# Nanobody substitutions against an Acrobeloides nanus globin

The target is a globin family profile domain-containing protein from Acrobeloides nanus, possibly a single domain of it.

Target sequence: MNSLSKYLYNIGERHVKFAARGFKPEYWDIFQDAIEYSLTDHIATLEDFDEKQKADAIAAWRKLALYVITHLKRGFNDLMAKENHHKH

Starting nanobody (VHH): QVQLQESGGGLVQPGGSLRLSCAASGDLSRVLGMGWYRQAPGHQRELVAVKGNYRLILYTESVKGRFTISRDNARKMVYLQMNSLKPEDTAVYYCNALELDLAGGDIGFIPYWGQGTQVTVSS

The two are predicted to dock like this:
Amino acid sequence: MNSLSKYLYNIGERHVKFAARGFKPEYWDIFQDAIEYSLTDHIATLEDFDEKQKADAIAAWRKLALYVITHLKRGFNDLMAKENHHKH
Amino acid sequence: QVQLQESGGGLVQPGGSLRLSCAASGDLSRVLGMGWYRQAPGHQRELVAVKGNYRLILYTESVKGRFTISRDNARKMVYLQMNSLKPEDTAVYYCNALELDLAGGDIGFIPYWGQGTQVTVSS
Repeated sequence: MNSLSKYLYNIGERHVKFAARGFKPEYWDIFQDAIEYSLTDHIATLEDFDEKQKADAIAAWRKLALYVITHLKRGFNDLMAKENHHKH
Repeated sequence: QVQLQESGGGLVQPGGSLRLSCAASGDLSRVLGMGWYRQAPGHQRELVAVKGNYRLILYTESVKGRFTISRDNARKMVYLQMNSLKPEDTAVYYCNALELDLAGGDIGFIPYWGQGTQVTVSS
């Protein structure tokens, strides 16, 4: 928990330096949408699973994707707020 | 490489409507979403609306309820229906496509932009 969330948070922080190069906060939401699409699309093609098993797998992976994106966004947003506060 | 071409801008009175169109071409296989940004003189380019490939639709707060983004994936088009236009909506509107870039081992994003289309809302 703390180790993974801290790792993801640090990755989010490392993306703050790209803001001057055009990185936008909504890119995280676009990335989450793409992850969910890819997982849903892949799971739908699995032939050895029934519809309930596929639905359960999609729900589990969506929770993991949400966890990942939440901590990435938190690291990015927290450092952006700190830097904007100092740059006034 | 992704190419974007906007059309549909123009001069309109407050309360009027416009529909912007954006034609995309090139390799869209890594495009994660498409949208519209705008830039008024003296301001930074800012989000208006974005539509992802799956469920995501976002609007900036000032356009919610007035603007509608849509996509026709078969024709590689994205649209922005703009209703109840206000002078504050005056800007150059840019079509945007966001490409995922995983070269180099990090999660990267490459934005592509059209040339922009002017929307002017004035009495």

All structures and binding effects here are computational predictions, with no experimental measurements behind them. Numbering runs sequentially along each chain rather than by an antibody scheme.

The starting design sits across a helical face of the target. The backbone of binder residues 53 to 56, in CDR2, hydrogen-bonds to target Asp33. CDR3 and CDR1's Leu32 cover a hydrophobic patch comprising target Phe23, Tyr27, Ile30 and Phe31, while the binder's framework Tyr37 meets target Lys24 and Glu26. Each variant is made from, and compared with, the best design so far, called the baseline.

## 1. Positions 107 and 109

The predicted binding call for isoleucine 107 to methionine with phenylalanine 109 to isoleucine, both in CDR3, is a gain. Residue 107 leaves target His15 and Phe31 for Phe18 and the Arg21 to Phe23 loop, which flexible methionine may reach more easily. Ile109 keeps target Tyr27 and Phe31 but releases Phe23. Binder Arg55 gains a salt bridge to target Glu36, and binder Asp106 switches from target Arg14 to Arg21. The pair enters the baseline.

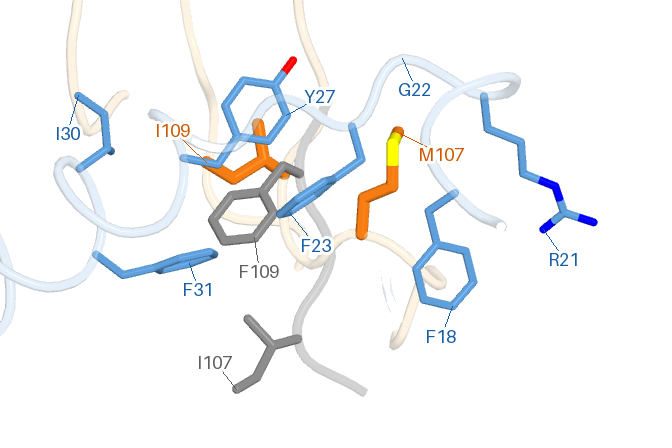
Isoleucine 107 to methionine and phenylalanine 109 to isoleucine (old side chains gray, new orange) near target Phe18, Phe23, Tyr27 and Phe31 (blue), with the old binder laid onto the new pose. Dashes in these pictures mark polar contacts in a single prediction; the text goes by what most predictions agree on, which may be fewer bonds.

## 2. Positions 33, 52 and 111

The variant combining glycine 33 to asparagine, glycine 52 to phenylalanine and proline 111 to leucine behaves as a severely compromised binder in the prediction. No reliable pose emerges. Both glycines lay at the edge of target Ile30, so added bulk may not fit. The baseline stands.

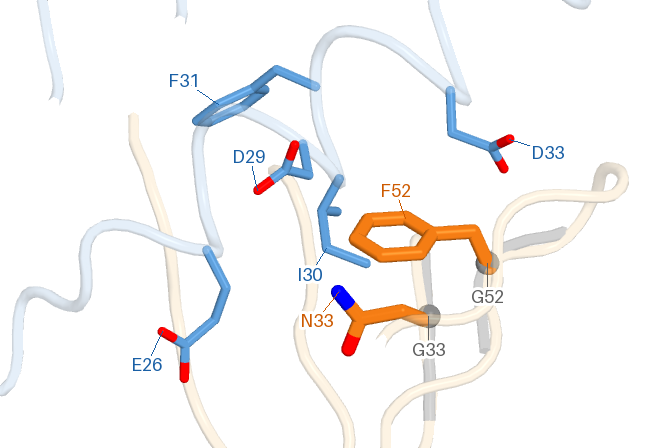
Glycine 52 to phenylalanine and glycine 33 to asparagine near target Ile30 and Asp33, overlaid on the baseline pose.

## 3. Position 55

The thing to know about arginine 55 to lysine is that it weakens the predicted interaction. Lysine keeps the backbone bond to target Asp33 but loses the Glu36 salt bridge and the contact with Arg62. Charge alone seems insufficient, and arginine's longer reach and broad guanidinium group probably matter. Arg55 stays.

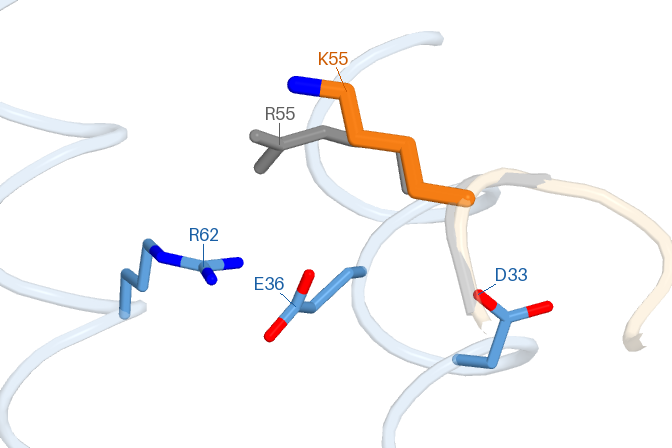
Arginine 55 to lysine beside target Asp33, Glu36 and Arg62.

## 4. Positions 98 and 108

The calculations indicate that leucine 98 to arginine with glycine 108 to valine strongly disfavors complex formation. The binder cannot be placed with confidence. Leu98 rested against target Tyr27 and Ile30, where burying a charge would be costly, and valine may crowd target Phe31, which Gly108 only grazed. Neither is kept.

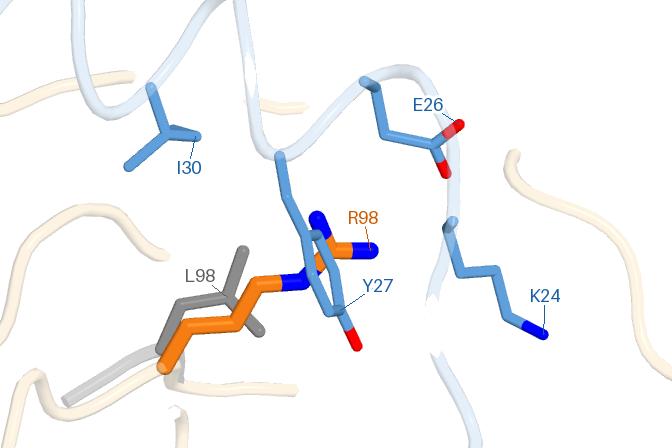
Leucine 98 to arginine near target Tyr27 and Ile30, overlaid on the baseline pose.

## 5. Positions 54 and 58

For tyrosine 54 to methionine with leucine 58 to serine, the computed binding call is a large loss. The pose becomes uncertain. Tyr54 lay against target Glu36 and Tyr37, whereas Leu58 made only light contact, so the missing ring is a plausible but unisolated cause. Both are dropped.

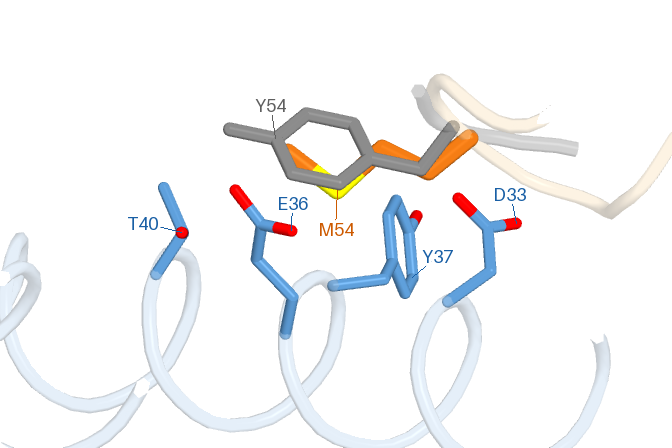
Tyrosine 54 to methionine near target Glu36 and Tyr37.

## 6. Positions 32, 50 and 106

The variant with leucine 32 to asparagine, valine 50 to leucine and aspartate 106 to serine is modelled as an improved binder. The longer Leu50 reaches target Glu26 and Ile30, and binder Leu100 settles against target Phe31. Meanwhile Asn32 gives up its predecessor's hydrophobic packing and Ser106 loses the salt bridge to target Arg21. The new packing may outweigh these losses, though credit cannot be divided. All three join the baseline.

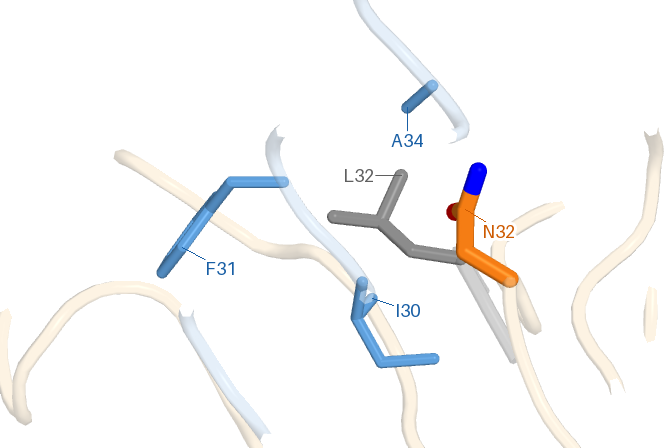
Leucine 32 to asparagine near target Ile30, Phe31 and Ala34.

## 7. Positions 52 and 109

Together, glycine 52 to serine and isoleucine 109 to phenylalanine weaken the predicted interaction. Phe109 adds target Phe23 and Trp28, and Ser52 hydrogen-bonds to target Asp33. However, binder Asn53 and Tyr54 lose their backbone bonds to that aspartate, suggesting that the new contacts come at the expense of CDR2's fit. The baseline holds.

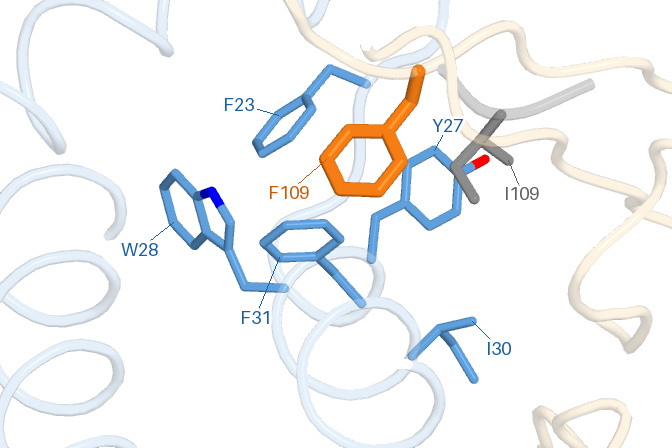
Isoleucine 109 to phenylalanine among target Phe23, Tyr27, Trp28 and Phe31.

## 8. Positions 50, 53 and 111

By calculation, leucine 50 to methionine, asparagine 53 to histidine and proline 111 to serine jointly disfavor complex formation. Met50 keeps target Ile30 but loses Glu26, His53 adds target Tyr37, and Ser111 remains peripheral. These mixed changes do not clearly explain the result, and none is retained.

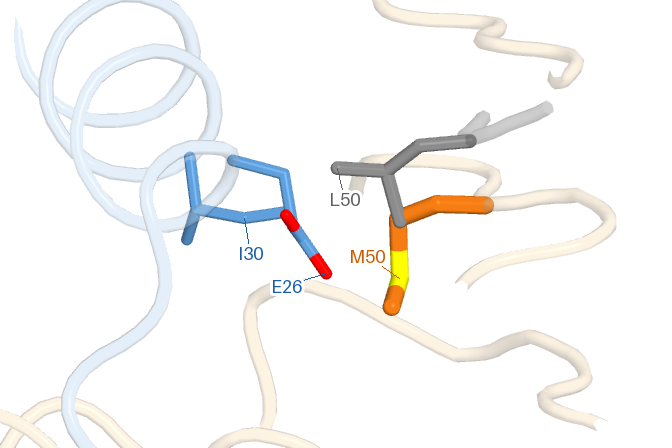
Leucine 50 to methionine beside target Glu26 and Ile30.

## 9. Positions 52, 56 and 111

The predicted call for glycine 52 to histidine, leucine 56 to histidine and proline 111 to leucine is a large loss. No dependable arrangement is found. A ring at 52 may crowd target Asp33, and polar histidine may poorly replace Leu56 against target Asp29 and Ile30. The baseline is unchanged.

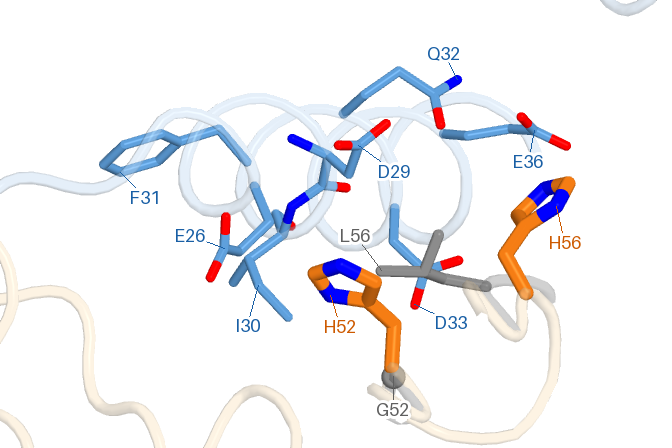
Leucine 56 to histidine and glycine 52 to histidine near target Asp29, Ile30 and Asp33, overlaid on the baseline pose.

## 10. Positions 32 and 109

With asparagine 32 to aspartate and isoleucine 109 to arginine, the variant behaves as a much poorer binder in the model. Arg109 keeps target Tyr27 but loses Phe31, and binder Arg55's bridge to target Glu36 disappears. Both substitutions bring charge to the hydrophobic patch, a likely mismatch. Both are discarded.

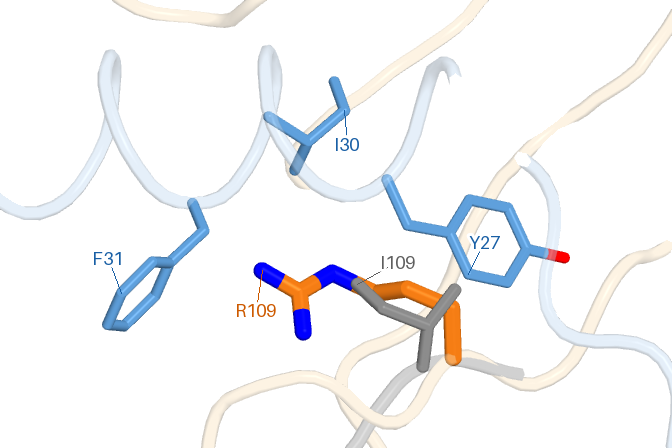
Isoleucine 109 to arginine near target Tyr27 and Phe31.

## 11. Positions 33, 108 and 109

The thing to know about glycine 33 to tryptophan, glycine 108 to glutamate and isoleucine 109 to tryptophan is that together they greatly weaken the predicted interaction. The model settles on no trustworthy pose. Large rings and a carboxylate around target Ile30 and Phe31 may be too bulky or too polar. The baseline stands.

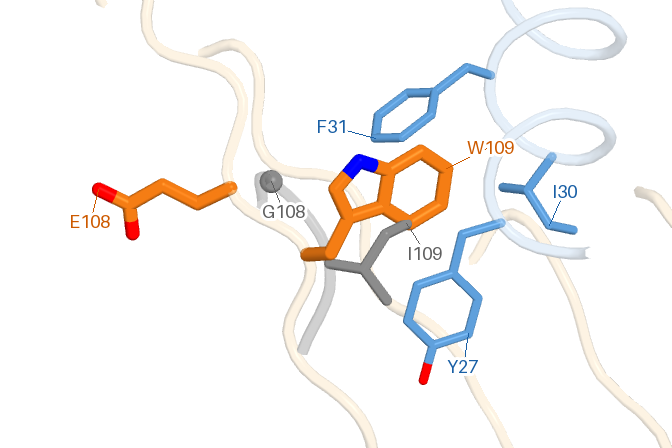
Isoleucine 109 to tryptophan and glycine 108 to glutamate near target Tyr27 and Phe31, overlaid on the baseline pose.

## 12. Positions 53 and 98

The calculations indicate that asparagine 53 to histidine with leucine 98 to proline strongly disfavors complex formation. His53 again adds target Tyr37, while Pro98 retains target Tyr27 but loses Ile30. Proline shortens the hydrophobic reach and may distort the base of CDR3, though histidine could share the blame. Neither carries forward.

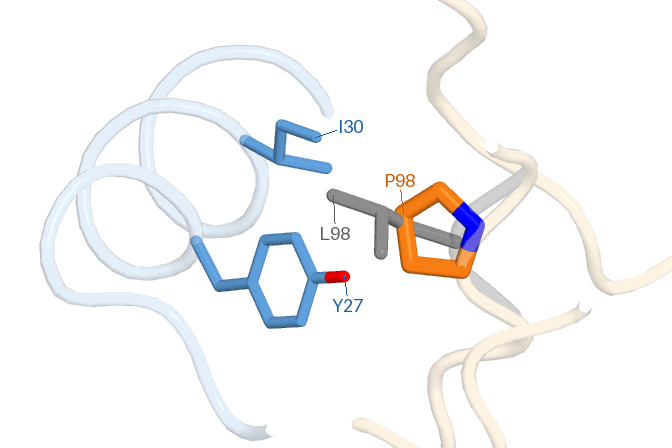
Leucine 98 to proline near target Tyr27 and Ile30, with the old binder laid onto the new pose.

## 13. Position 107

The computed binding call for methionine 107 to tyrosine is a gain. In this baseline, methionine contacts target Phe18 and Phe23. Tyrosine keeps these, adds Arg21, Gly22 and Tyr27, and hydrogen-bonds to the backbone of Arg21 and Phe23. An aromatic ring with a polar tip seems well matched to a site lined by aromatics and exposed loop backbone. Tyr107 enters the baseline.

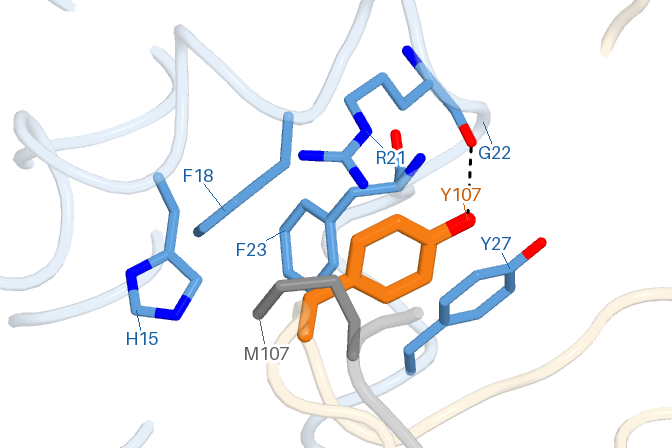
Methionine 107 to tyrosine among target Phe18, Arg21, Gly22, Phe23 and Tyr27.

## 14. Positions 52 and 55

The variant pairing glycine 52 to serine with arginine 55 to proline is predicted to be a badly compromised binder. Proline has neither a backbone NH for target Asp33 nor a charge for Glu36, and both interactions vanish. As in variant 7, Ser52 bonds to target Asp33 while binder Asn53 and Tyr54 let go, suggesting that serine disrupts this arrangement. The baseline holds.

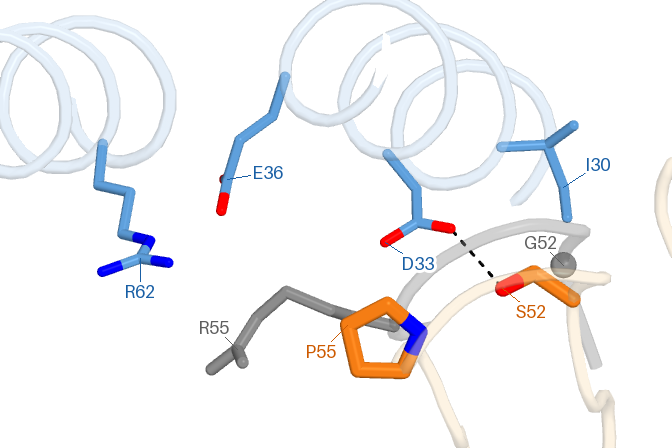
Arginine 55 to proline and glycine 52 to serine near target Asp33 and Glu36.

## 15. Positions 53 and 56

Asparagine 53 to alanine with leucine 56 to lysine weakens the modelled interaction. Both positions keep their backbone bonds to target Asp33. Lys56 gains a salt bridge to target Asp29 and a hydrogen bond to Gln32, but it and binder Leu98 both lose target Ile30. The polar gains apparently fail to repay that lost packing. Neither is kept.

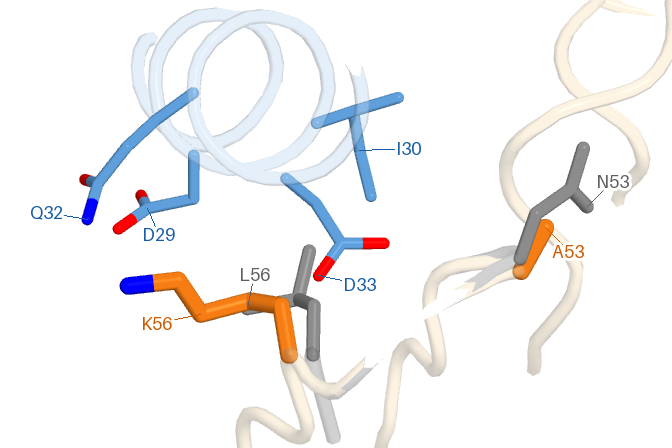
Leucine 56 to lysine and asparagine 53 to alanine near target Asp29, Ile30, Gln32 and Asp33.

## 16. Positions 100 and 107

According to the calculations, leucine 100 to phenylalanine with tyrosine 107 to glycine strongly disfavors complex formation. Phe100 extends from target Phe31 to Ile30 and Ala34, but Gly107 forfeits tyrosine's packing and hydrogen bonds along the target loop. The emptied site is the likelier cause, given variant 13. The baseline remains.

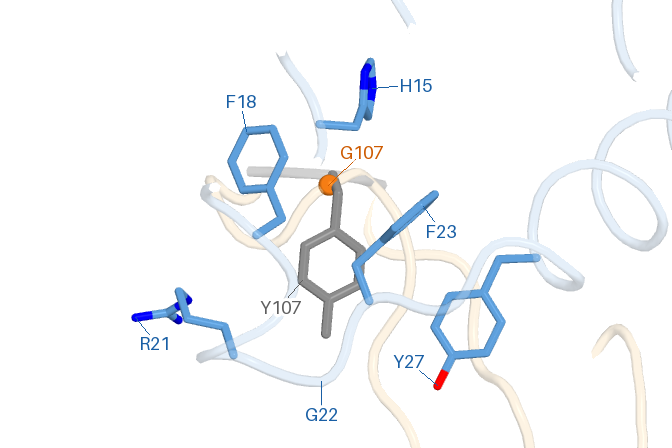
Tyrosine 107 to glycine near target Phe18, Arg21, Phe23 and Tyr27.

## 17. Position 54

The predicted call for tyrosine 54 to asparagine is a large loss. Asparagine keeps the backbone bond to target Asp33 and contact with target Tyr37, but no longer covers Glu36. Binder Tyr107 also loses its bond to target Phe23. The broad ring may help seat the whole binder, consistent with variant 5. Tyr54 stays.

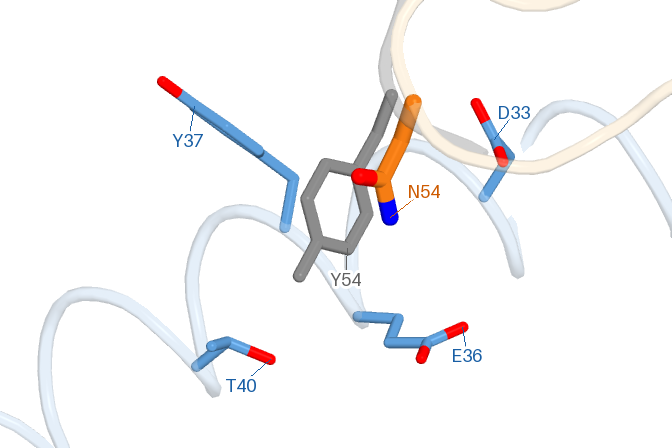
Tyrosine 54 to asparagine beside target Asp33, Glu36 and Tyr37.

## 18. Positions 55, 106 and 108

The variant with arginine 55 to serine, serine 106 to threonine and glycine 108 to asparagine behaves as a far weaker binder in the prediction. Ser55 cannot bridge to target Glu36, and neither Thr106 nor Asn108 engages the target consistently. Between them, Tyr107 slips from target Phe18 and Arg21 toward Phe31. Both ends of the interface appear to suffer, and the baseline stands.

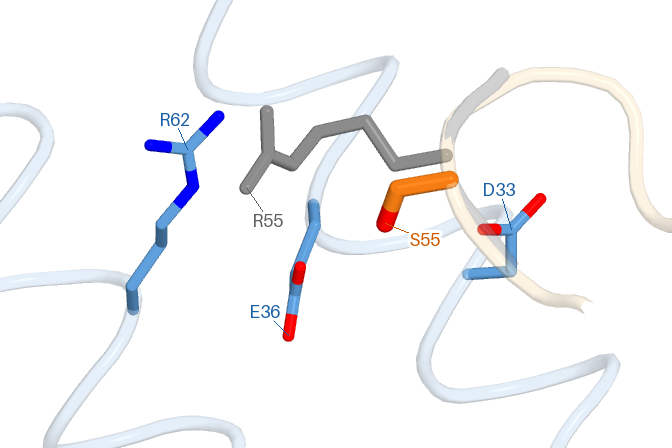
Arginine 55 to serine near target Asp33, Glu36 and Arg62.

## 19. Position 32

The thing to know about asparagine 32 to serine is that it leaves the predicted interaction essentially alone. Both small, neutral residues only skim target Ile30, so little appears to be at stake between them. Asn32 stays.

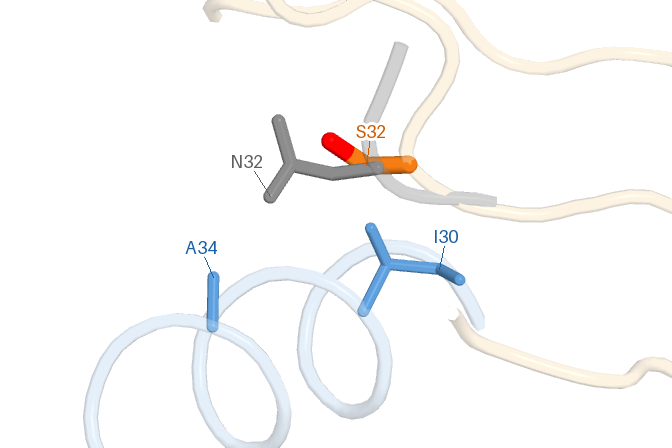
Asparagine 32 to serine near target Ile30 and Ala34.

## What the target wants

The best design is variant 13, which has a confidently modelled interface and is predicted to bind far better than the start. It carries leucine 32 to asparagine, valine 50 to leucine, aspartate 106 to serine, isoleucine 107 to tyrosine and phenylalanine 109 to isoleucine.

Final sequence: QVQLQESGGGLVQPGGSLRLSCAASGDLSRVNGMGWYRQAPGHQRELVALKGNYRLILYTESVKGRFTISRDNARKMVYLQMNSLKPEDTAVYYCNALELDLAGGSYGIIPYWGQGTQVTVSS

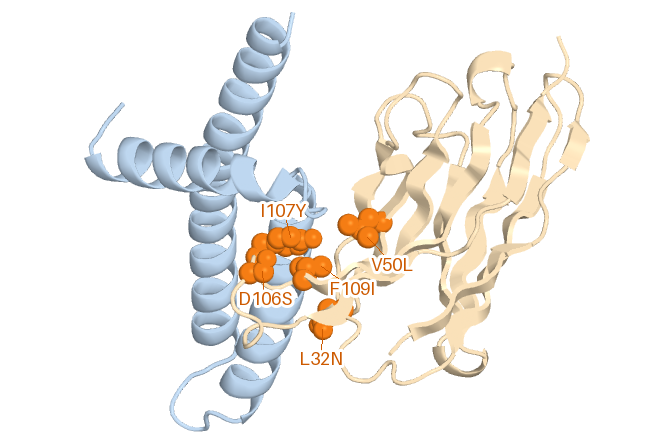
The final complex, with the target pale blue, the binder pale orange and side chains differing from the start as orange spheres.

The predictions favor a CDR2 backbone that grips target Asp33, with glycine at binder position 52, tyrosine at 54 against target Glu36 and Tyr37, and arginine at 55 bridging to Glu36. At the other end, they favor tyrosine at binder position 107, packing among target Phe18, Phe23 and Tyr27 while bonding to the loop backbone. Single substitutions support the choices at 54, 55 and 107.

In between, combined substitutions suggest that target Tyr27, Ile30 and Phe31 prefer aliphatic partners: binder Leu50, Leu56, Leu98 and Ile109. The framework contacts with target Lys24 and Glu26 remain in the final design but are untested, and binder position 32 accepts asparagine or serine.

The predictions argue against charge on the hydrophobic patch, proline at binder positions 55 or 98, and enlarging binder glycines 33, 52 or 108, although these changes appear only in combinations. They also discourage new contacts that cost the backbone bonds to target Asp33 or the packing around Ile30.